How can a small helical protein grip a surface made mostly of loops? This site on D,D-heptose 1,7-bisphosphate phosphatase from Pseudomonadota mixes tyrosine rings, charged side chains and exposed backbone, so an 89-residue minibinder must match both shape and polarity. All structures and binding outcomes here are computed, not measured.

Target sequence: MNQSQKNKALFLDRDGVVNVDHGYVYQSERFEFIEGVFSTCKAFYDAGYKIIIVTNQSGIGRGYYTEADFIALTSWMKAQFSAHQILISDVYFCPHHPKNALPEYLKQCACRKPAPGMLLQGISEHNIDPQQSIMVGDKKSDMQAAEQAGIATRVLVHSGQQFDDSAKQTADFIFNSINDLPALL

Starting design: QPLPDFSSLSGRELAELLDEILDAMSPEERRAVIALIREANRSARSHREEYRRRFDAIASVMRTGGDEYGNFAEYFERWLREYLERIRR

The predicted pose of the binder on its target:
């Protein structure tokens, strides 16, 4: 039964895609939504996409803020989307870092992008067809994680970190921000 | 060594500089900076204030770290003071 009906997803990095990347944003007072994120996500949501966020949060592992801080911010963020009639299906995060992290977070893991672990988890838990799905990120590591997870459409945006030509070669589309994404509908 | 143009850095560039400096510190010094950051974050009212407090913590630990940081610590401390004065406006 579940195998006959797969969903399509819009997978989003958070920092630089959903919100302005001010660096280690963990409080709602500093969470600045990127222009067009609600209208774009609404358009994809109404088109039947599950909206799933996948984010590296090494500030937790480095000790700058806590998982509780992240959970509180995430709850607030999802409420803002809900106020725009958009239900975020899930938020996956990786708190680990392979160097200079608190002991409980110091590891080489399968979830930190460019590893595909968060995407693979979202695909499994939400019955996603990666061939009908989109990943939007601001870094090469987002594109690499998506490729390894089998996501067919990889979108790189300029609204976050700077990226070089090697990152551009890993993407199917390059836009200024998520605001341009409806061109793919 | 010329001082970085700290005032022109984006929030993400400031975060990367923070990480670079902390990664170069000893584990003991890094732990001390992180403890100061956690204590200071409660009352910050802006990203600029958050980064100001983070870099103040680094400067504090560098002053107690002595010669390990030599001229870099002097450049960074002066640079940090100039940055903090600008963002208070």
């Amino acid at each position: 039964m579940n195998q006959s009906q797969k969903n399509k997803a819009l997978f989003l990095d958070r920092d630089g895609v959903v919100n302005v990347d001010h660096g280690y944003v963990y409080q709602s007072e500093r969470f600045e939504f990127i222009e067009g994120v609600f209208s774009t996500c609404k358009a994809f949501y109404d088109a039947g996409y599950k909206i799933i966020i996948v984010t590296n949060q090494s500030g937790i592992g480095r000790g700058y803020y806590t998982e509780a801080d992240f959970i509180a911010l995430t709850s607030w963020m999802k409420a803002q989307f809900s106020a725009h009639q958009i239900l975020i299906s899930d938020v996956y995060f990786c708190p680990h870092h392979p160097k200079n992290a608190l002991p409980e977070y110091l590891k080489q893991c399968a979830c930190r992008k460019p590893a595909p672990g968060m995407l693979l988890q979202g695909i499994s838990e939400h019955n996603i067809d990666p061939q009908q799905s989109i990943m939007v990120g601001d870094k090469k590591s987002d594109m690499q994680a998506a490729e390894q997870a089998g996501i067919a459409t990889r979108v790189l945006v300029h609204s976050g970190q700077q990226f070089d030509d090697s990152a551009k070669q890993t993407a199917d589309f390059i836009f200024n921000s998520i605001n341009d994404l409806p061109a793919l509908l | 060594q010329p001082l970085p143009d700290f005032s022109s850095l984006s929030g993400r560039e400031l975060a990367e500089l923070l990480d670079e400096i902390l990664d170069a510190m000893s584990p003991e010094e890094r732990r001390a900076v992180i403890a100061l950051i956690r204590e200071a974050n409660r009352s910050a009212r802006s990203h600029r204030e958050e980064y100001r407090r983070r870099f103040d913590a680094i400067a504090s630990v560098m002053r107690t770290g002595g010669d390990e940081y030599g001229n870099f610590a002097e450049y960074f401390e002066r640079w940090l003071r100039e940055y903090l004065e600008r963002i208070r406006r």

Substitutions always refer to the binder, and each variant is made from, and compared with, the best design so far.

## Variant 1

Problem: Binder Glu50, in helix 3, packs against target Arg30 and forms a salt bridge with it. Rate E50Q: is it predicted to help, hurt or be neutral?

Solution: It hurts. No reliable binding pose emerges. Glutamine is similar in size but uncharged, so the charge pairing probably matters.

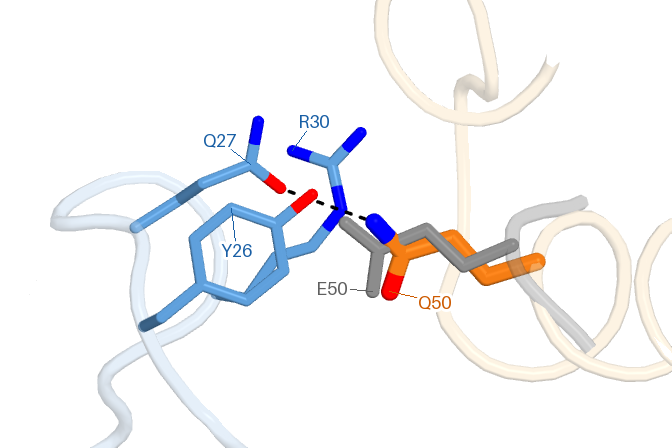
E50Q near target Tyr26, Gln27 and Arg30, with the old side chain gray, the new one orange and target residues blue. In every panel, a dashed line is a polar contact in that particular model; some don't hold up in repeat predictions, and the text doesn't count them.

## Variant 2

Problem: Binder Leu18, in helix 1, packs against target Tyr64. Determine whether predicted binding rises after L18N.

Solution: No, it falls. Asn18 hydrogen-bonds to Tyr64 but stops packing against it, while binder Arg54 gains contact with that tyrosine. The short amide may replace leucine's surface poorly.

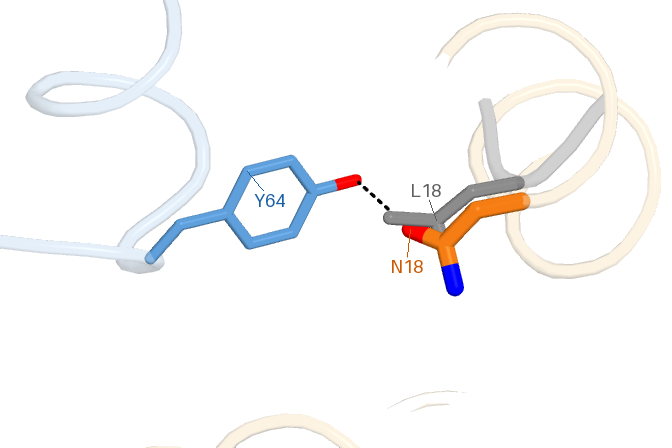
L18N beside target Tyr64.

## Variant 3

Problem: In helix 1, binder Ala15 rests against target Gly23 and Tyr24, while binder Asp23 pairs with target Arg62 and hydrogen-bonds to target Asn100. Categorise A15P + D23Q by predicted effect: affinity-enhancing, affinity-reducing or affinity-neutral.

Solution: Strongly affinity-reducing. The binder's placement becomes uncertain. Proline may distort the helix and glutamine cannot form the salt bridge; either or both could be responsible.

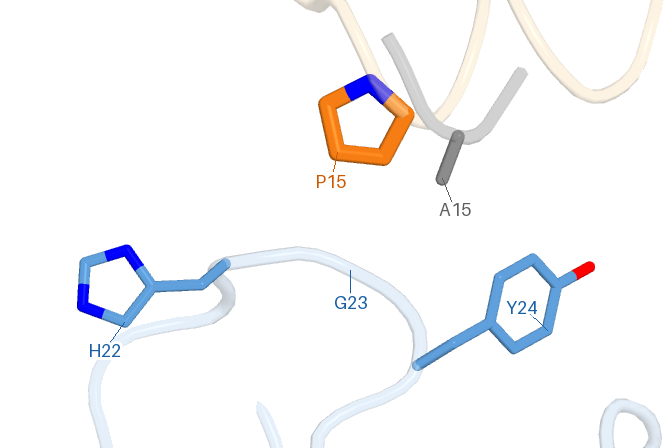
A15P, overlaid on the earlier pose, near target His22, Gly23 and Tyr24.

## Variant 4

Problem: Binder Arg45, in the loop before helix 3, grazes target Arg30. Binder Tyr51, within that helix, hydrogen-bonds to the backbone of target Gly23. Rate the predicted effect of R45Y + Y51P.

Solution: It hurts badly. No dependable complex is modelled. Proline removes the bonding hydroxyl and may bend helix 3, but its effect cannot be separated from the loop change.

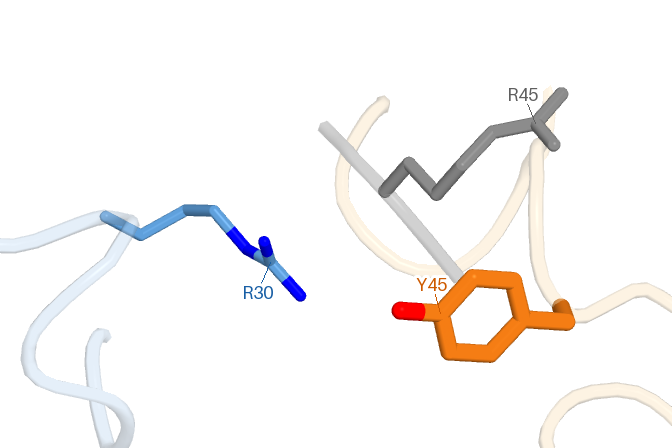
R45Y, overlaid on the earlier pose, near target Arg30.

## Variant 5

Problem: Binder Ala15 lies against target Gly23 and Tyr24. Does predicted binding rise after A15R?

Solution: No, it falls sharply, leaving no trustworthy pose. A space that suits a methyl group probably cannot hold a long, charged side chain.

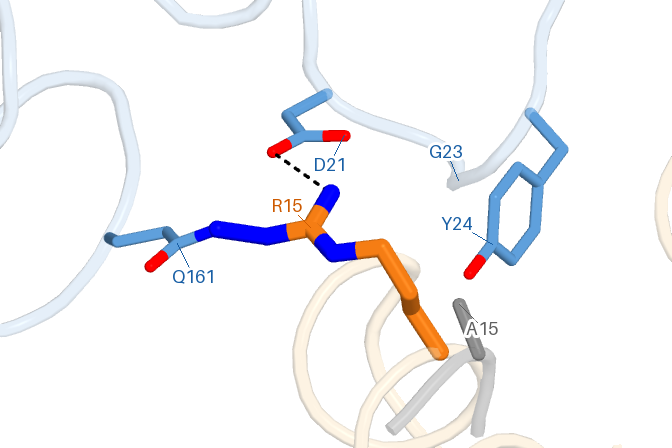
A15R among target Asp21, Gly23, Tyr24 and Gln161.

## Variant 6

Problem: Binder Arg45 only brushes target Arg30. Categorise R45F by its predicted effect on affinity.

Solution: Strongly affinity-reducing. The binder finds no convincing placement. So faint a contact does not explain the loss; perhaps arginine supports the binder's own loop.

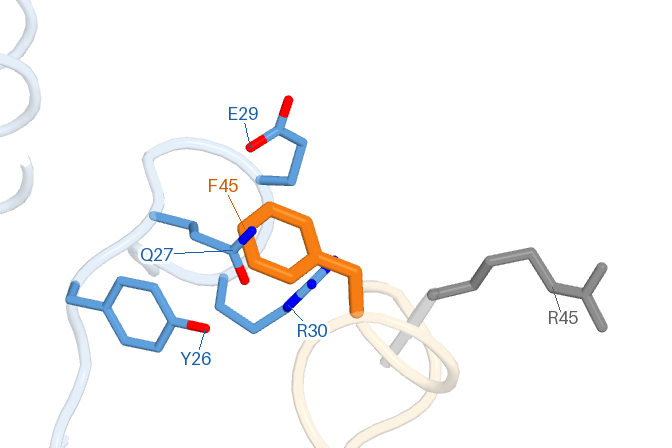
R45F, overlaid on the earlier pose, near target Tyr26, Gln27, Glu29 and Arg30.

## Variant 7

Problem: Binder Asn41, in helix 2, lightly touches target Tyr26 and Gln27. Is N41W predicted to help, hurt or be neutral?

Solution: It hurts greatly. The modelled docking becomes unreliable, plausibly because the large indole ring crowds this target loop.

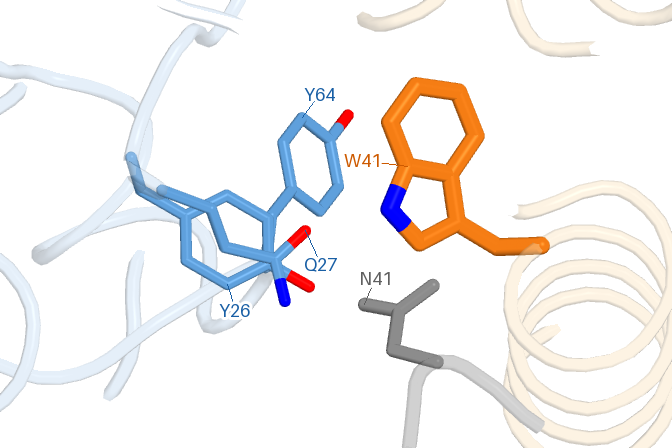
N41W, overlaid on the earlier pose, near target Tyr26, Gln27 and Tyr64.

## Variant 8

Problem: Binder Leu22, in helix 1, packs against target Tyr64. Determine whether predicted binding rises after L22I.

Solution: No, it falls. Ile22 scarcely reaches the ring, probably because it branches closer to the backbone. Binder Ala15, Leu18 and Arg30 also lose contacts, which gains at binder Glu16, Asp23 and Arg54 apparently do not offset.

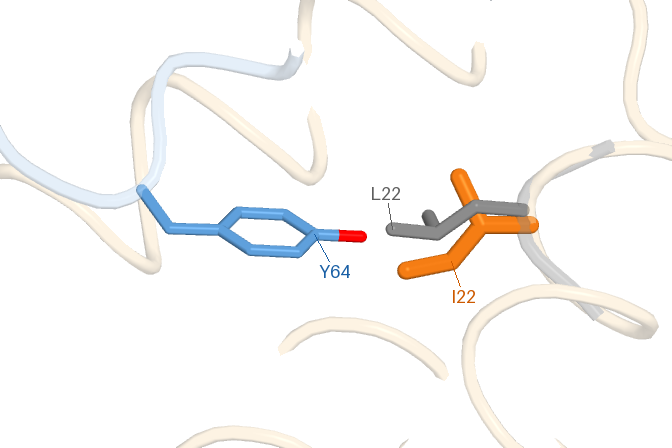
L22I beside target Tyr64.

## Variant 9

Problem: Binder Asn41 grazes target Tyr26 and Gln27, and binder Glu50 pairs with target Arg30. Categorise the predicted effect of N41S + E50R.

Solution: Strongly affinity-reducing. No clear pose is found. Repulsion between the new arginine and target Arg30 would fit the E50Q result, although this variant isolates neither substitution.

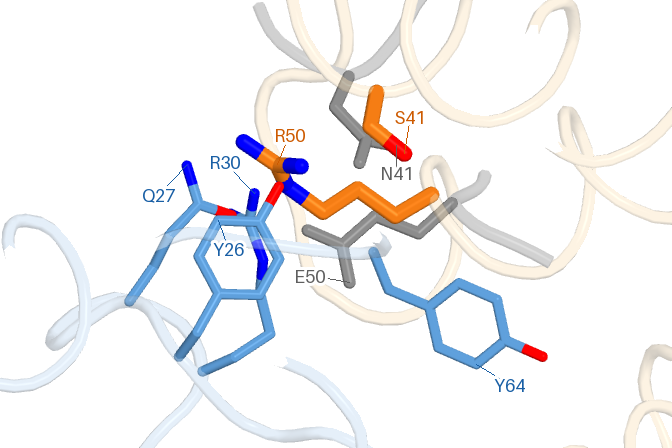
N41S + E50R, overlaid on the earlier pose, near target Tyr26, Gln27, Arg30 and Tyr64.

## Variant 10

Problem: Binder Arg45 makes glancing contact with target Arg30. Rate the predicted effect of R45M.

Solution: It hurts severely, with no credible docking. Flexible methionine fares poorly just as the aromatic rings do, suggesting a need for arginine's charge or polarity that the interface contacts do not reveal.

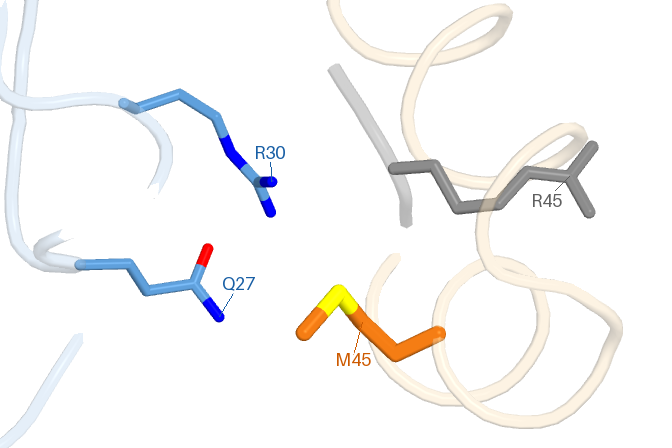
R45M, overlaid on the earlier pose, near target Gln27 and Arg30.

## Variant 11

Problem: Binder Ser46, in the same loop, skims target Arg30. Does predicted binding rise after S46T?

Solution: No, it falls. Thr46 touches Arg30 just as lightly. Binder Arg12 and Glu16 gain hydrogen bonds to target Asp21 and Gln161, respectively, while binder Ala15 loses its packing against target Gly23. These shifts offer no clear explanation.

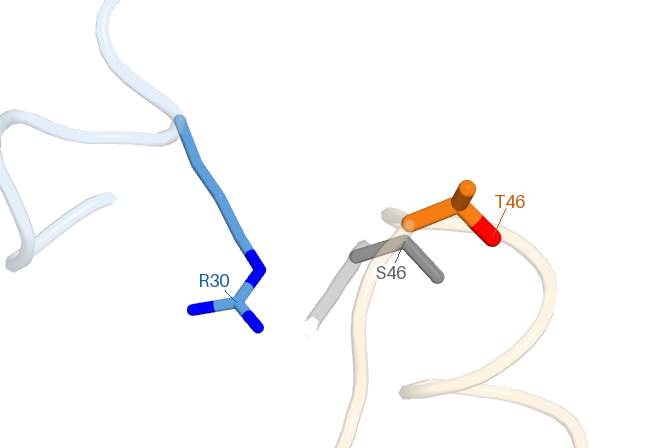
S46T beside target Arg30.

## Variant 12

Problem: Binder Leu18 rests against target Tyr64. Categorise L18Q by its predicted effect on affinity.

Solution: Affinity-enhancing, and L18Q is carried forward. Gln18 both packs against Tyr64 and hydrogen-bonds to it. One methylene longer than asparagine, it probably has the reach to add a polar contact without sacrificing packing.

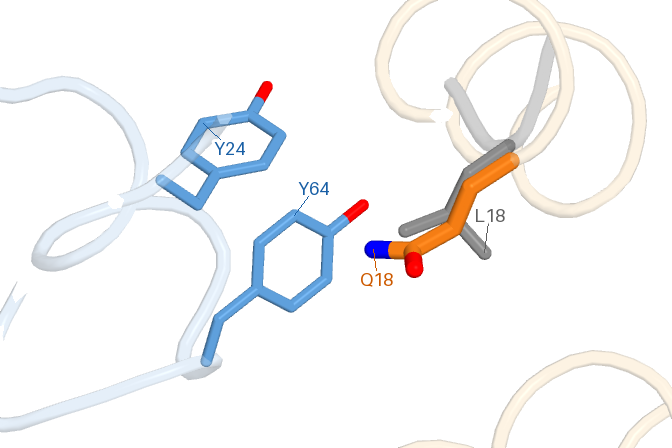
L18Q near target Tyr24 and Tyr64.

## Variant 13

Problem: In the best design so far, binder Asn41 just touches target Tyr26. Is N41S predicted to help, hurt or be neutral?

Solution: It helps, and is kept. Ser41 lightly touches target Tyr26, Gln27 and Arg30, while binder Gln18 loses its packing against target Tyr64. The contacts do not readily explain the gain, though a small polar residue may fit more easily. The result points to E50R as the likelier problem in variant 9.

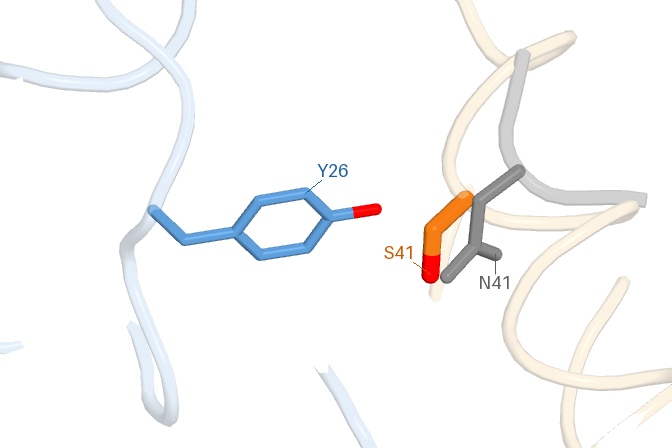
N41S beside target Tyr26.

## Variant 14

Problem: Binder Arg54, in helix 3, brushes target Gly23, Tyr24 and Tyr26. Determine whether predicted binding rises after R54P.

Solution: No, it falls steeply, and the pose becomes doubtful. Proline lacks a backbone amide hydrogen and likely disrupts the helix carrying binder His47, Glu50 and Tyr51.

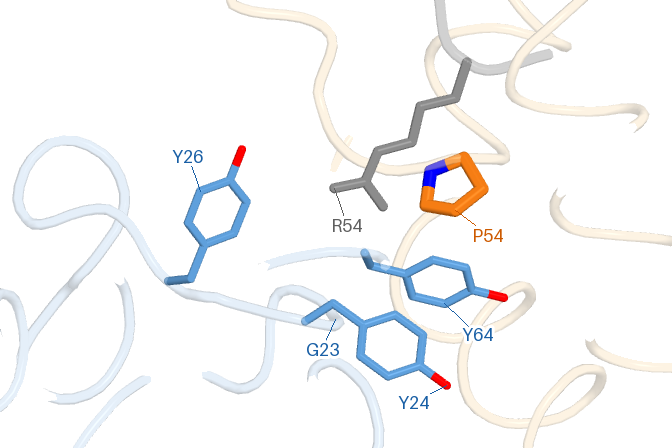
R54P, overlaid on the earlier pose, near target Gly23, Tyr24, Tyr26 and Tyr64.

## Variant 15

Problem: Binder Tyr51 hydrogen-bonds to the backbone of target Gly23, while binder Glu68, in a loop, has no lasting target contact. Categorise the predicted effect of Y51W + E68R.

Solution: Affinity-enhancing, and both are retained. Trp51 hydrogen-bonds to the backbone of target His22 and packs against Gly23. Binder Gln18 regains its packing, binder Ala15 loses contact with Gly23, and Arg68 makes no steady target contact. A broad ring with a hydrogen-bond donor plausibly suits exposed backbone, but neither substitution is tested alone.

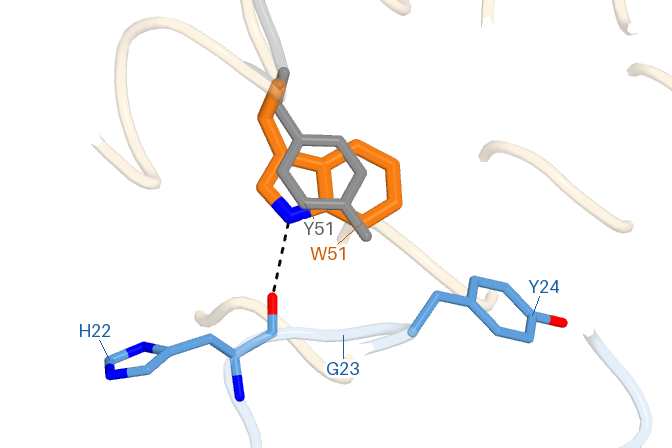
Y51W near target His22, Gly23 and Tyr24.

## Variant 16

Problem: Binder His47, in helix 3, packs against target His22 and Arg30 and hydrogen-bonds to the latter's backbone. Rate the predicted effect of H47N.

Solution: It hurts badly. No well-defined complex remains. Asparagine can hydrogen-bond, but probably lacks the reach and flat ring needed to engage both residues.

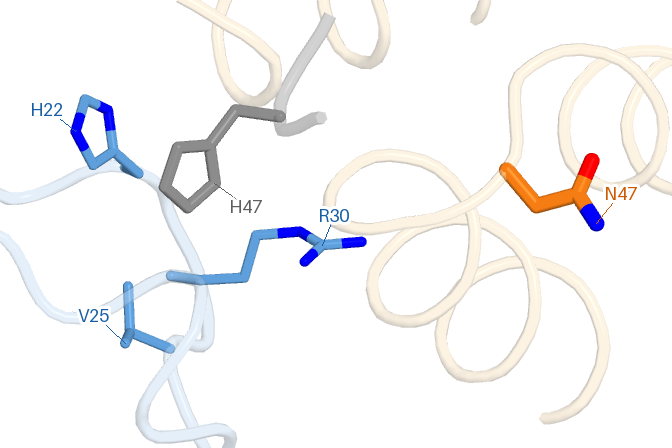
H47N, overlaid on the earlier pose, near target His22, Val25 and Arg30.

## Variant 17

Problem: Binder Ser41 now packs against target Tyr26. Does predicted binding rise after S41D?

Solution: Yes, it rises, and S41D is kept. Asp41 retains the packing and adds a hydrogen bond to Tyr26, likely because a compact carboxylate suits the tyrosine hydroxyl. Binder Glu50 gains packing against target Arg30 and binder Arg54 bonds to the backbone of target Gly23, while binder Gln18 loses its hydrogen bond.

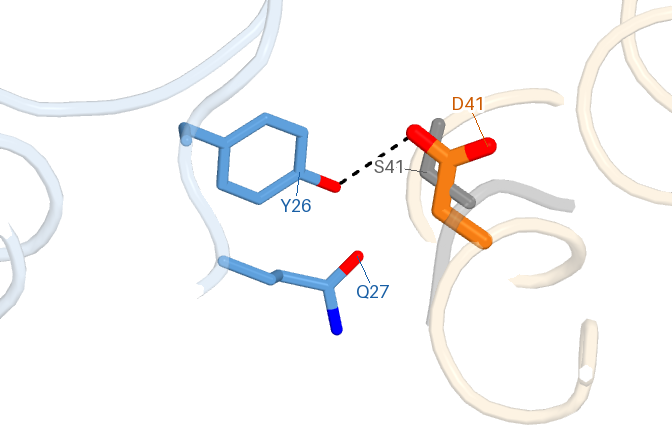
S41D near target Tyr26 and Gln27.

## What this target wants

The best design overall carries L18Q + N41D + Y51W + E68R. Its modelled interface is confident, and its predicted binding is far better than that of the starting design.

Final design: QPLPDFSSLSGRELAELQDEILDAMSPEERRAVIALIREADRSARSHREEWRRRFDAIASVMRTGGDRYGNFAEYFERWLREYLERIRR

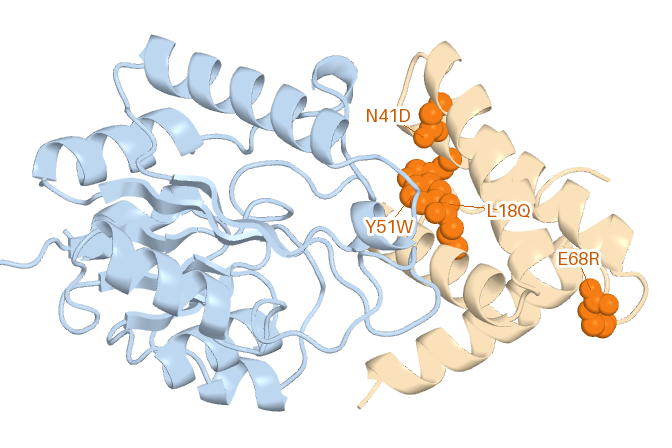
The final complex, with the target pale blue, the binder pale orange and side chains that differ from the start as orange spheres.

Along helix 1, the predictions favor small Ala15 against target Tyr24, with Gln18 and Leu22 packing against target Tyr64. Binder Asp19 and Asp23 pair with target Arg62, and Asp19 also hydrogen-bonds to both tyrosines, although neither aspartate is tested alone.

On helix 2, they favor a compact polar residue at position 41, with aspartate the best of those tried beside target Tyr26. On helix 3, they favor His47 against target His22 and Arg30, and a negative charge at position 50 facing that arginine. Trp51 fits the backbone of target His22 and Gly23, though it shares its predicted gain with Arg68.

The predictions disfavor proline in these helices, bulk at binder positions 15 and 41, a short amide at 18 or 47, isoleucine at 22 and loss of the acid at 50. They also favor leaving binder Arg45 and Ser46 unchanged, however faint their contact with the target.